User: The target is pyrroline-5-carboxylate reductase from Rhizobiaceae.

Target sequence: MVPKLKFRKGQKVVSVIAATDRPTLLGWIGEEVELTQAIPLPFVAEREGVTAIHPPNRAVAAIFAALGTAVECETREEHDLLAVGSALMATYLGILDRTTAWFAEKGLHRDKARAYIAPLFASLAQRAVRDEGTPLEELAREFSTKGGLNEQVLTDFDRGGGHRALTDALESVLLRVRGDDR

Starting minibinder: GFNLNVLDDDGEPVTVIADNTDDVVDIAEELVDIDGESVSYERDGDNVIIYPKKIEYLIEFIIRYYRAQ

Co-folded model of the target and the binder:
Amino acid sequence: MVPKLKFRKGQKVVSVIAATDRPTLLGWIGEEVELTQAIPLPFVAEREGVTAIHPPNRAVAAIFAALGTAVECETREEHDLLAVGSALMATYLGILDRTTAWFAEKGLHRDKARAYIAPLFASLAQRAVRDEGTPLEELAREFSTKGGLNEQVLTDFDRGGGHRALTDALESVLLRVRGDDR
Amino acid sequence: GFNLNVLDDDGEPVTVIADNTDDVVDIAEELVDIDGESVSYERDGDNVIIYPKKIEYLIEFIIRYYRAQ
């Protein structure tokens, strides 16, 4: 038996461990491997997952492209920022929940409200993915005619502090992801 | 069918490190039950090392793991 055959120098290793940082993993491995860290989301099970990986690695990117979309991060900073982005899932579903609750307060059955709102947001998300070359600000304007209801809701939401609340929450999570919230 | 280029320098598929949980081991054992040459694994402290034999088994491992949560 040859000891230390777990890893070889130059071997490609992918870690899907969310809780262990890179220096700890490398220390445990004990060899100069090509370690790529990935934190996949549950949607990879349907081949619809977006996965940020760091550092870039063509072989690992191909794996996660087969499971949806791979986003290669050149720096730890990019990877940390996308980890903050992954924390938005409950916030998004919370917007849907609050919207359907508002419909219920106005007399629309929650099931019917959800049957309308969920597909509406799904279509918008698909449009954002499909129209890669269109700035999101411009895409939003396509649905926001001057003086229209979309413009009014967006303006009132911003004036009420909605955008600021979102960015403040993202900043707070970023401090936590980076270990800066001492 | 995937067009994957995931071999290491020695022509081996990418090795996976995952949390040492019964769910991870159960999924590896499911793959072994399908094809005894699909994967092997080793528990080591808080980690499990997965050695897929082929890329499709690596992909299938990831799918099953995230489906089971």

All structures and binding effects here come from computation, not measurement.

Characterise the effect of D8N+A18K on binding.

Advisor: Unfavourable: predicted binding suffers, so the starting design stays. The binder's loop residue D8 forms a salt bridge with target R8, which neutral N8 cannot keep. K18, in the second strand, only grazes target M1. The binder also shifts, and neither swap can be blamed alone.

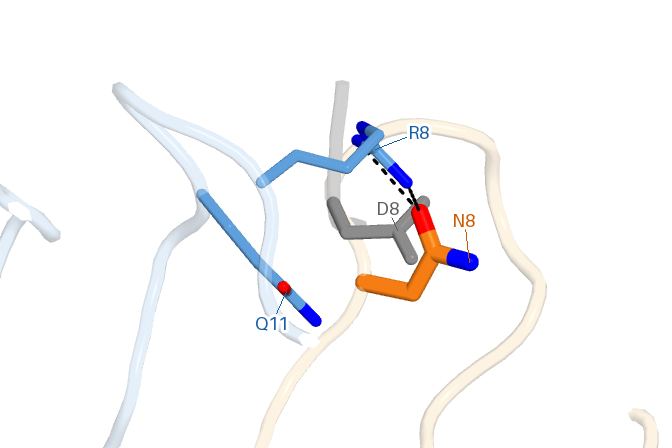
D8N near target R8 and Q11, with the old binder overlaid on the new pose, the old side chain gray, the new orange and target residues blue. Here and below, any dashes link polar atoms that lie close in one sampled model; the description keeps to bonds found in a majority of the models.

User: Would L4A+I63R disrupt binding?

Advisor: No, it is predicted to enhance binding, making this the best design so far. L4A gives up a first-strand contact with target A62. In the binder's second helix, R63 keeps isoleucine's contacts with target A45 and L67, adds a hydrogen bond to the A45 backbone, and lies against R47 despite their like charges. That reach may explain the gain.

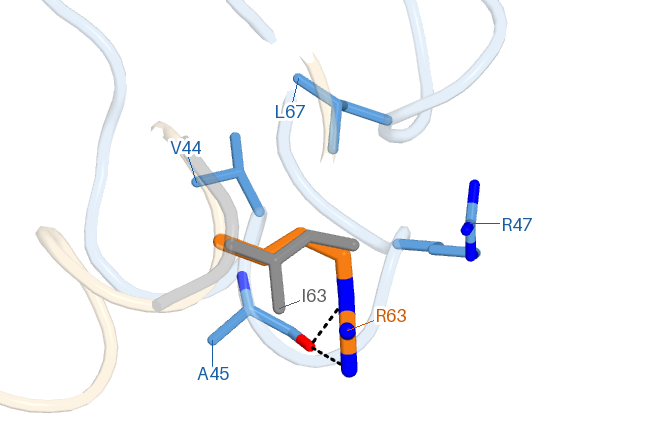
I63R beside target V44, A45, R47 and L67.

User: Report the expected outcome of I17T+D44G relative to that design.

Advisor: Binding is likely impaired. The binder's I17, in the second strand, nestles among target F7, V13, S15, I17, W28 and I29, while its backbone pairs with V14 and V16. Smaller, polar threonine holds none of these contacts. D44G removes a third-strand salt bridge to target K6, and the binder moves.

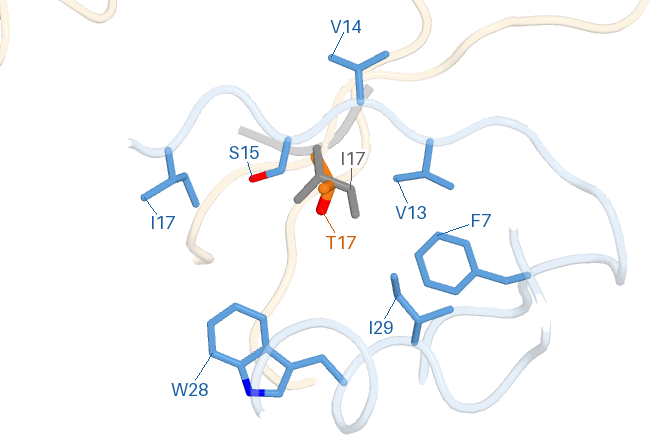
I17T with target F7, V13, I17, W28 and I29.

User: What verdict would you give E12D+I17L?

Advisor: Unfavourable; predicted binding goes down. Leucine preserves the backbone pairing but loses target F7 and V13, suggesting that isoleucine's branching fits this hydrophobic patch better. The loss comes despite a new salt bridge from the binder's loop residue D12 to target R8.

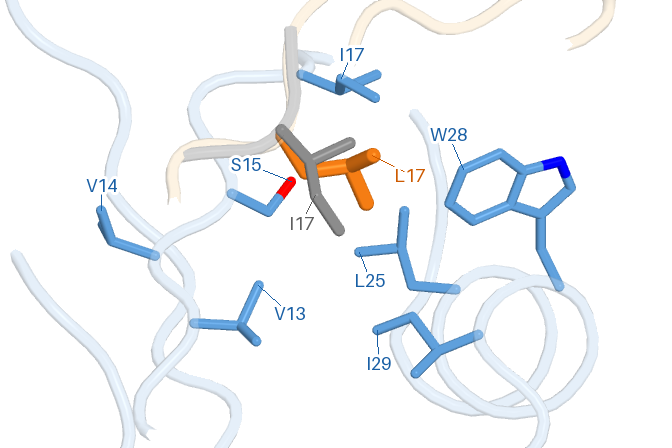
I17L with target V13, S15, I17, W28 and I29.

User: How would you characterise N47E+R63I?

Advisor: Unfavourable: modelled binding suffers. Binder position 47, in the fourth strand, touches target W28 either way. Restoring I63 retains the packing but removes the hydrogen bond to target A45. The shorter side chain, or the new charge beside W28, could be responsible.

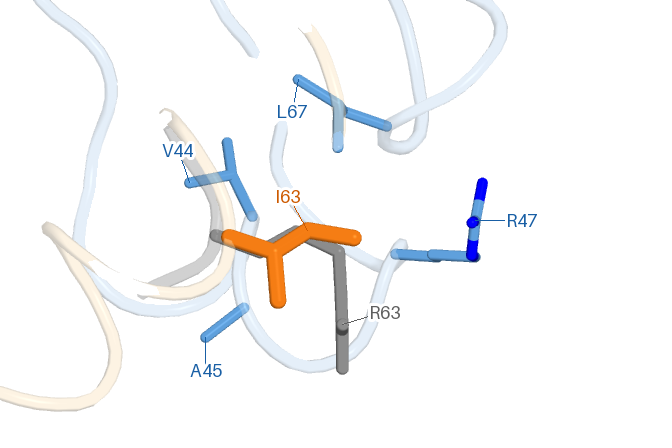
R63I beside target V44, A45, R47 and L67.

User: Would D8R+R63M disrupt binding?

Advisor: No, predicted binding looks undisturbed, though the swaps are not kept. D8R loses a salt bridge, here to target K12. Methionine still lies against target A45, R47 and L67 without arginine's hydrogen bond, so a long, flexible side chain may matter more than that bond.

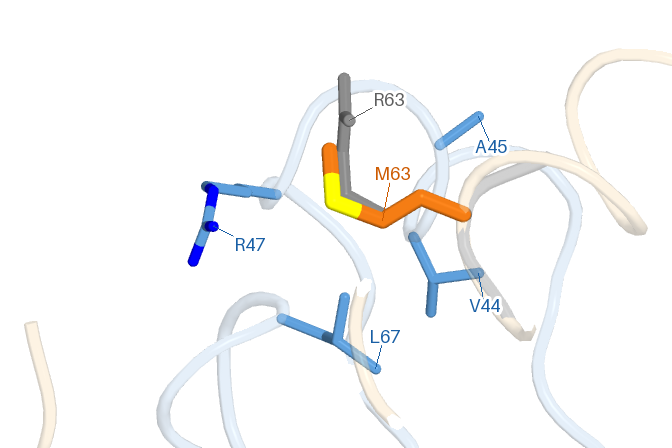
R63M beside target V44, A45, R47 and L67.

User: What is expected of T15L+I17M against the best design so far?

Advisor: Binding is likely much impaired. Both second-strand positions keep their backbone pairing. However, L15 trades threonine's hydrogen bond to target Q11 for packing against F7 and Q11, while M17 reaches target L25 but loses F7 and V13, as leucine does. The binder's D44 also loses its salt bridge to target K6.

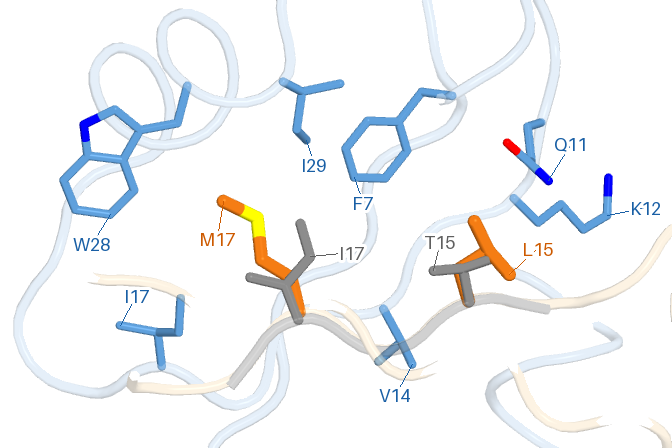
T15L+I17M with target F7, Q11, V14, W28 and I29.

User: What is your verdict on I55G+I62W?

Advisor: Unfavourable; computed binding falls steeply. In the second helix, G55 gives up contact with target I63, and glycine generally destabilises helices. Bulky W62 leaves target F64 and L67, where isoleucine sits, to touch P40 and hydrogen-bond to its backbone. Either swap could loosen the helix's hydrophobic grip.

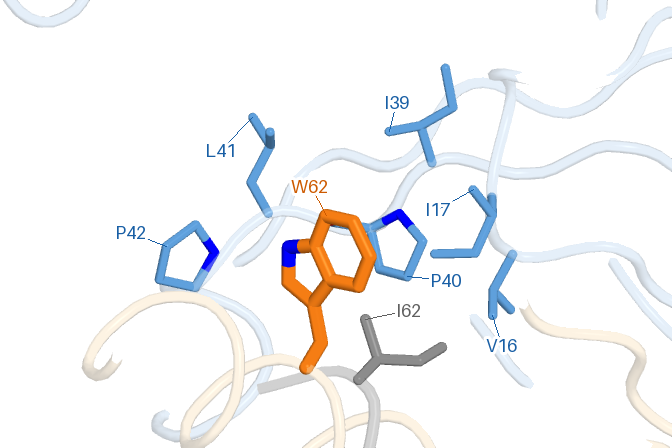
I62W near target P40, L41 and P42, with the old binder overlaid on the new pose.

User: Characterise the effect of T15M+R63N.

Advisor: Unfavourable: predicted binding suffers greatly. M15 rests against target K6, F7 and Q11 but lacks threonine's side-chain hydrogen bond. Short, polar N63 only brushes target V44 and A45, apparently unable to span the surface that arginine covers.

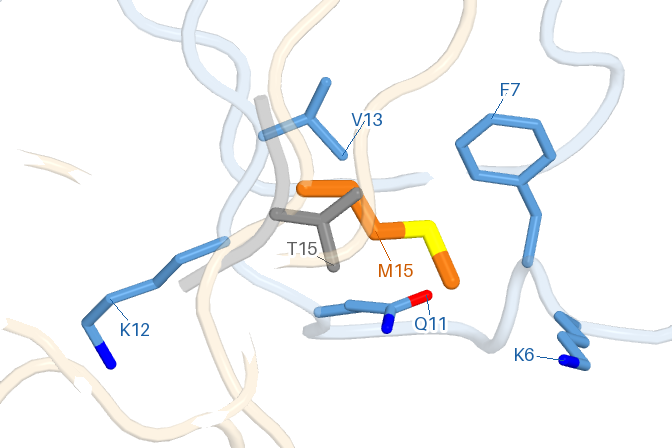
T15M with target K6, F7, Q11 and K12.

User: Would N47Y+I59L disrupt binding?

Advisor: No, it enhances modelled binding, and both swaps carry forward. Where asparagine meets only target W28, tyrosine's ring also reaches I17 and L25. In the second helix, L59 keeps target L67 and adds I63 and A66, although binder I55 loses its contact. Broader hydrophobic coverage at either site plausibly helps.

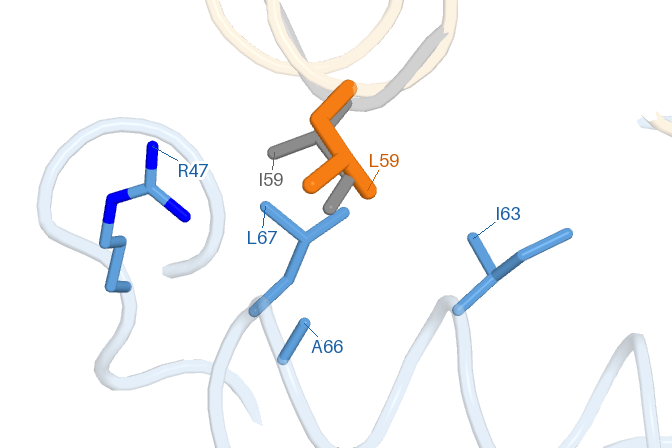
I59L with target R47, I63, A66 and L67.

User: Report the expected outcome of D10N relative to this design.

Advisor: Binding is likely comparable, and D10 stays. Neutralising this loop residue removes its salt bridge to target R8, so that pairing appears dispensable.

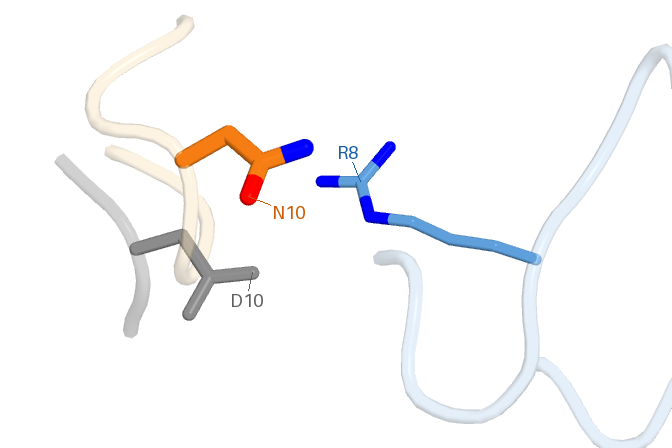
D10N beside target R8.

User: What verdict would you give V14Q?

Advisor: Neutral; predicted binding is flat, and valine stays. This binder loop position keeps target K12 and I63 while exchanging V13 and V14 for V60, apparently an even trade.

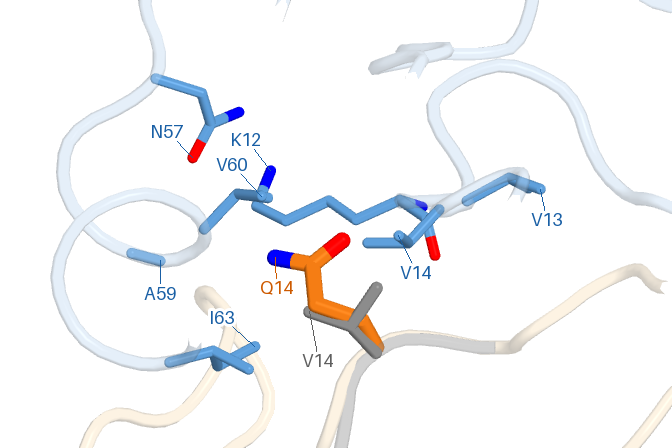
V14Q with target K12, V13, V14, V60 and I63.

User: Characterise the effect of V6L+D9E.

Advisor: Neutral: computed binding is essentially unaltered, and neither loop swap is kept. L6 retains target A62 but loses I63. D9E gives up a salt bridge to target K12 but also escapes the like charge of E34, and these effects may cancel.

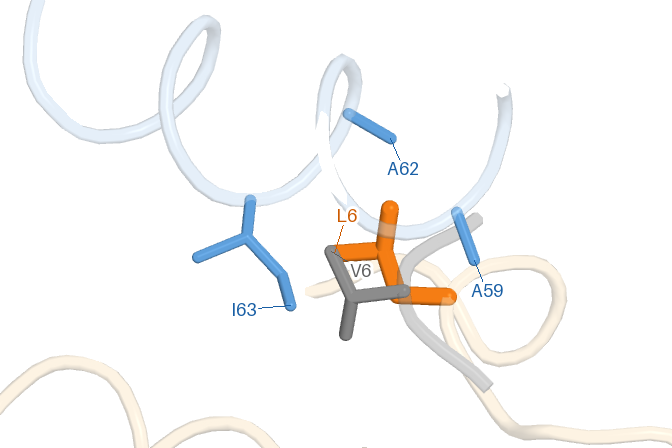
V6L near target A59, A62 and I63.

User: Would N3L disrupt binding?

Advisor: No, it is predicted to enhance binding and becomes the best design so far. N3, in the first strand, has no lasting target contact, whereas leucine settles against target F7, S15 and I17.

The binder repositions, with its F2 and A4 backbones now pairing with target V16 and V14, the partners of binder I17 in the starting design. Salt bridges from binder D8 and D9 disappear. A hydrophobic anchor at position 3 seems to let the first strand take over the second's role.

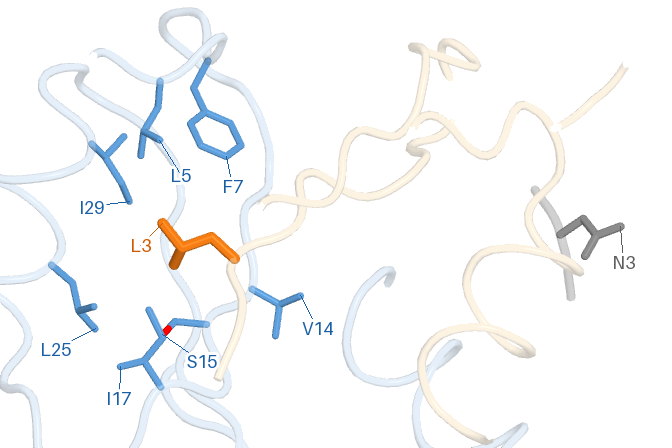
N3L with target F7, V14, S15 and I17, with the old binder overlaid on the new pose.

User: What is expected of E12Q+R63F relative to that design?

Advisor: Binding is likely much impaired. In this pose, binder E12 forms a salt bridge with target R8 and a hydrogen bond with Q11; glutamine keeps neither. Rigid F63 retains packing against target A45 alone, without the hydrogen bond. The binder shifts, and its L3 loses target F7 and I17.

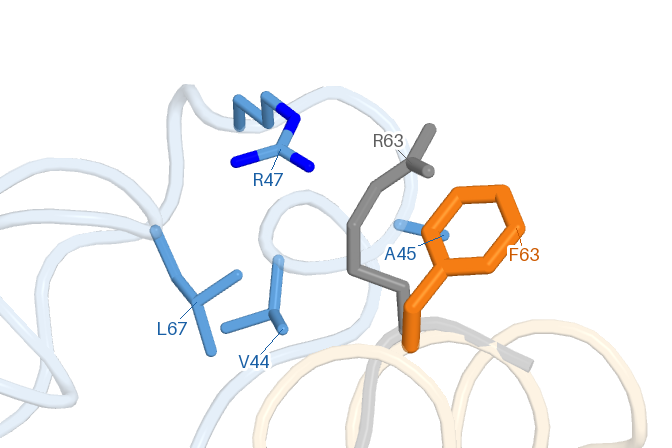
R63F beside target V44, A45, R47 and L67.

User: What is your verdict on Y47W?

Advisor: Unfavourable; modelled binding goes down. Binder Y47 now rests on target V2 and P3. Tryptophan keeps both and adds packing and a hydrogen bond with target M1. But the pose changes, separating binder F2 from target V16 and binder L3 from target F7, which probably outweighs the local gain.

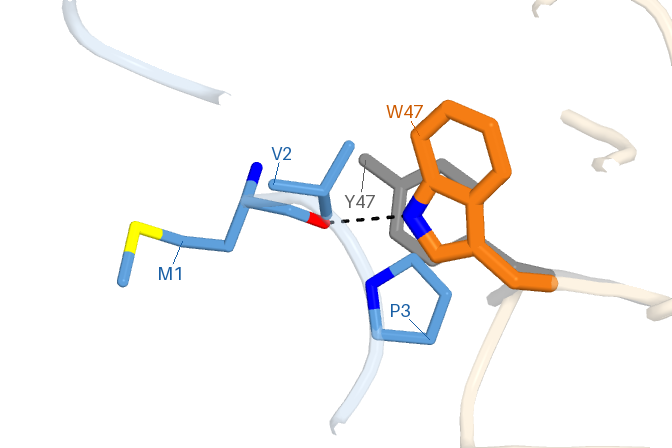
Y47W with target M1, V2 and P3.

User: Which design is best overall?

Advisor: The one carrying N3L+L4A+N47Y+I59L+I63R. It is predicted to bind far better than the start, with a confidently modelled interface.

Final sequence: GFLANVLDDDGEPVTVIADNTDDVVDIAEELVDIDGESVSYERDGDYVIIYPKKIEYLLEFIRRYYRAQ

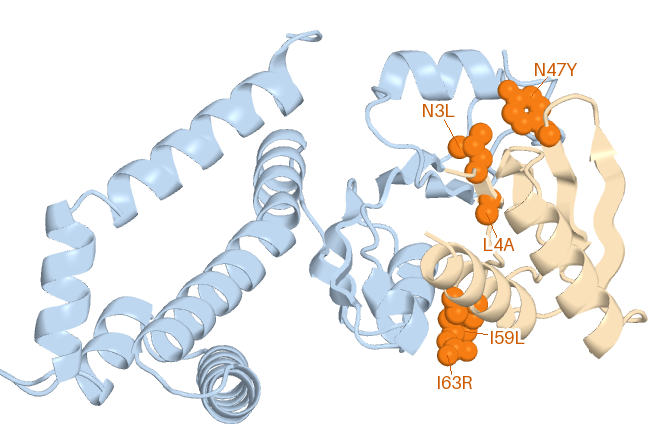
The final complex, with the target pale blue, the binder pale orange and side chains that differ from the start as orange spheres.

User: What does this target want from a binder?

Advisor: The predictions favor a strand that pairs with the backbone of target K12, V14 and V16, here through binder positions 6, 4 and 2, and sets a hydrophobic side chain against target F7 and I17. Binder L3 supplies that anchor, the only gain traced to a single swap. In the earlier pose binder I17 does so, and every design replacing it fares worse.

They also favor a helix laying aliphatic side chains at 55, 58, 59 and 62 across target I63, A66 and L67, with binder Y66 against target P40, P42 and V44. Binder position 63 appears to prefer long, flexible arginine or methionine. Tyrosine suits position 47, and binder E12 provides a polar link to target R8 and Q11.

The predictions argue against tryptophan at 47. With less certainty, because the swaps come in pairs, they also discourage isoleucine, asparagine or phenylalanine at 63, glycine at 55, tryptophan at 62 and hydrophobic replacements for T15. Some loop salt bridges, such as that of binder D10, appear to contribute little.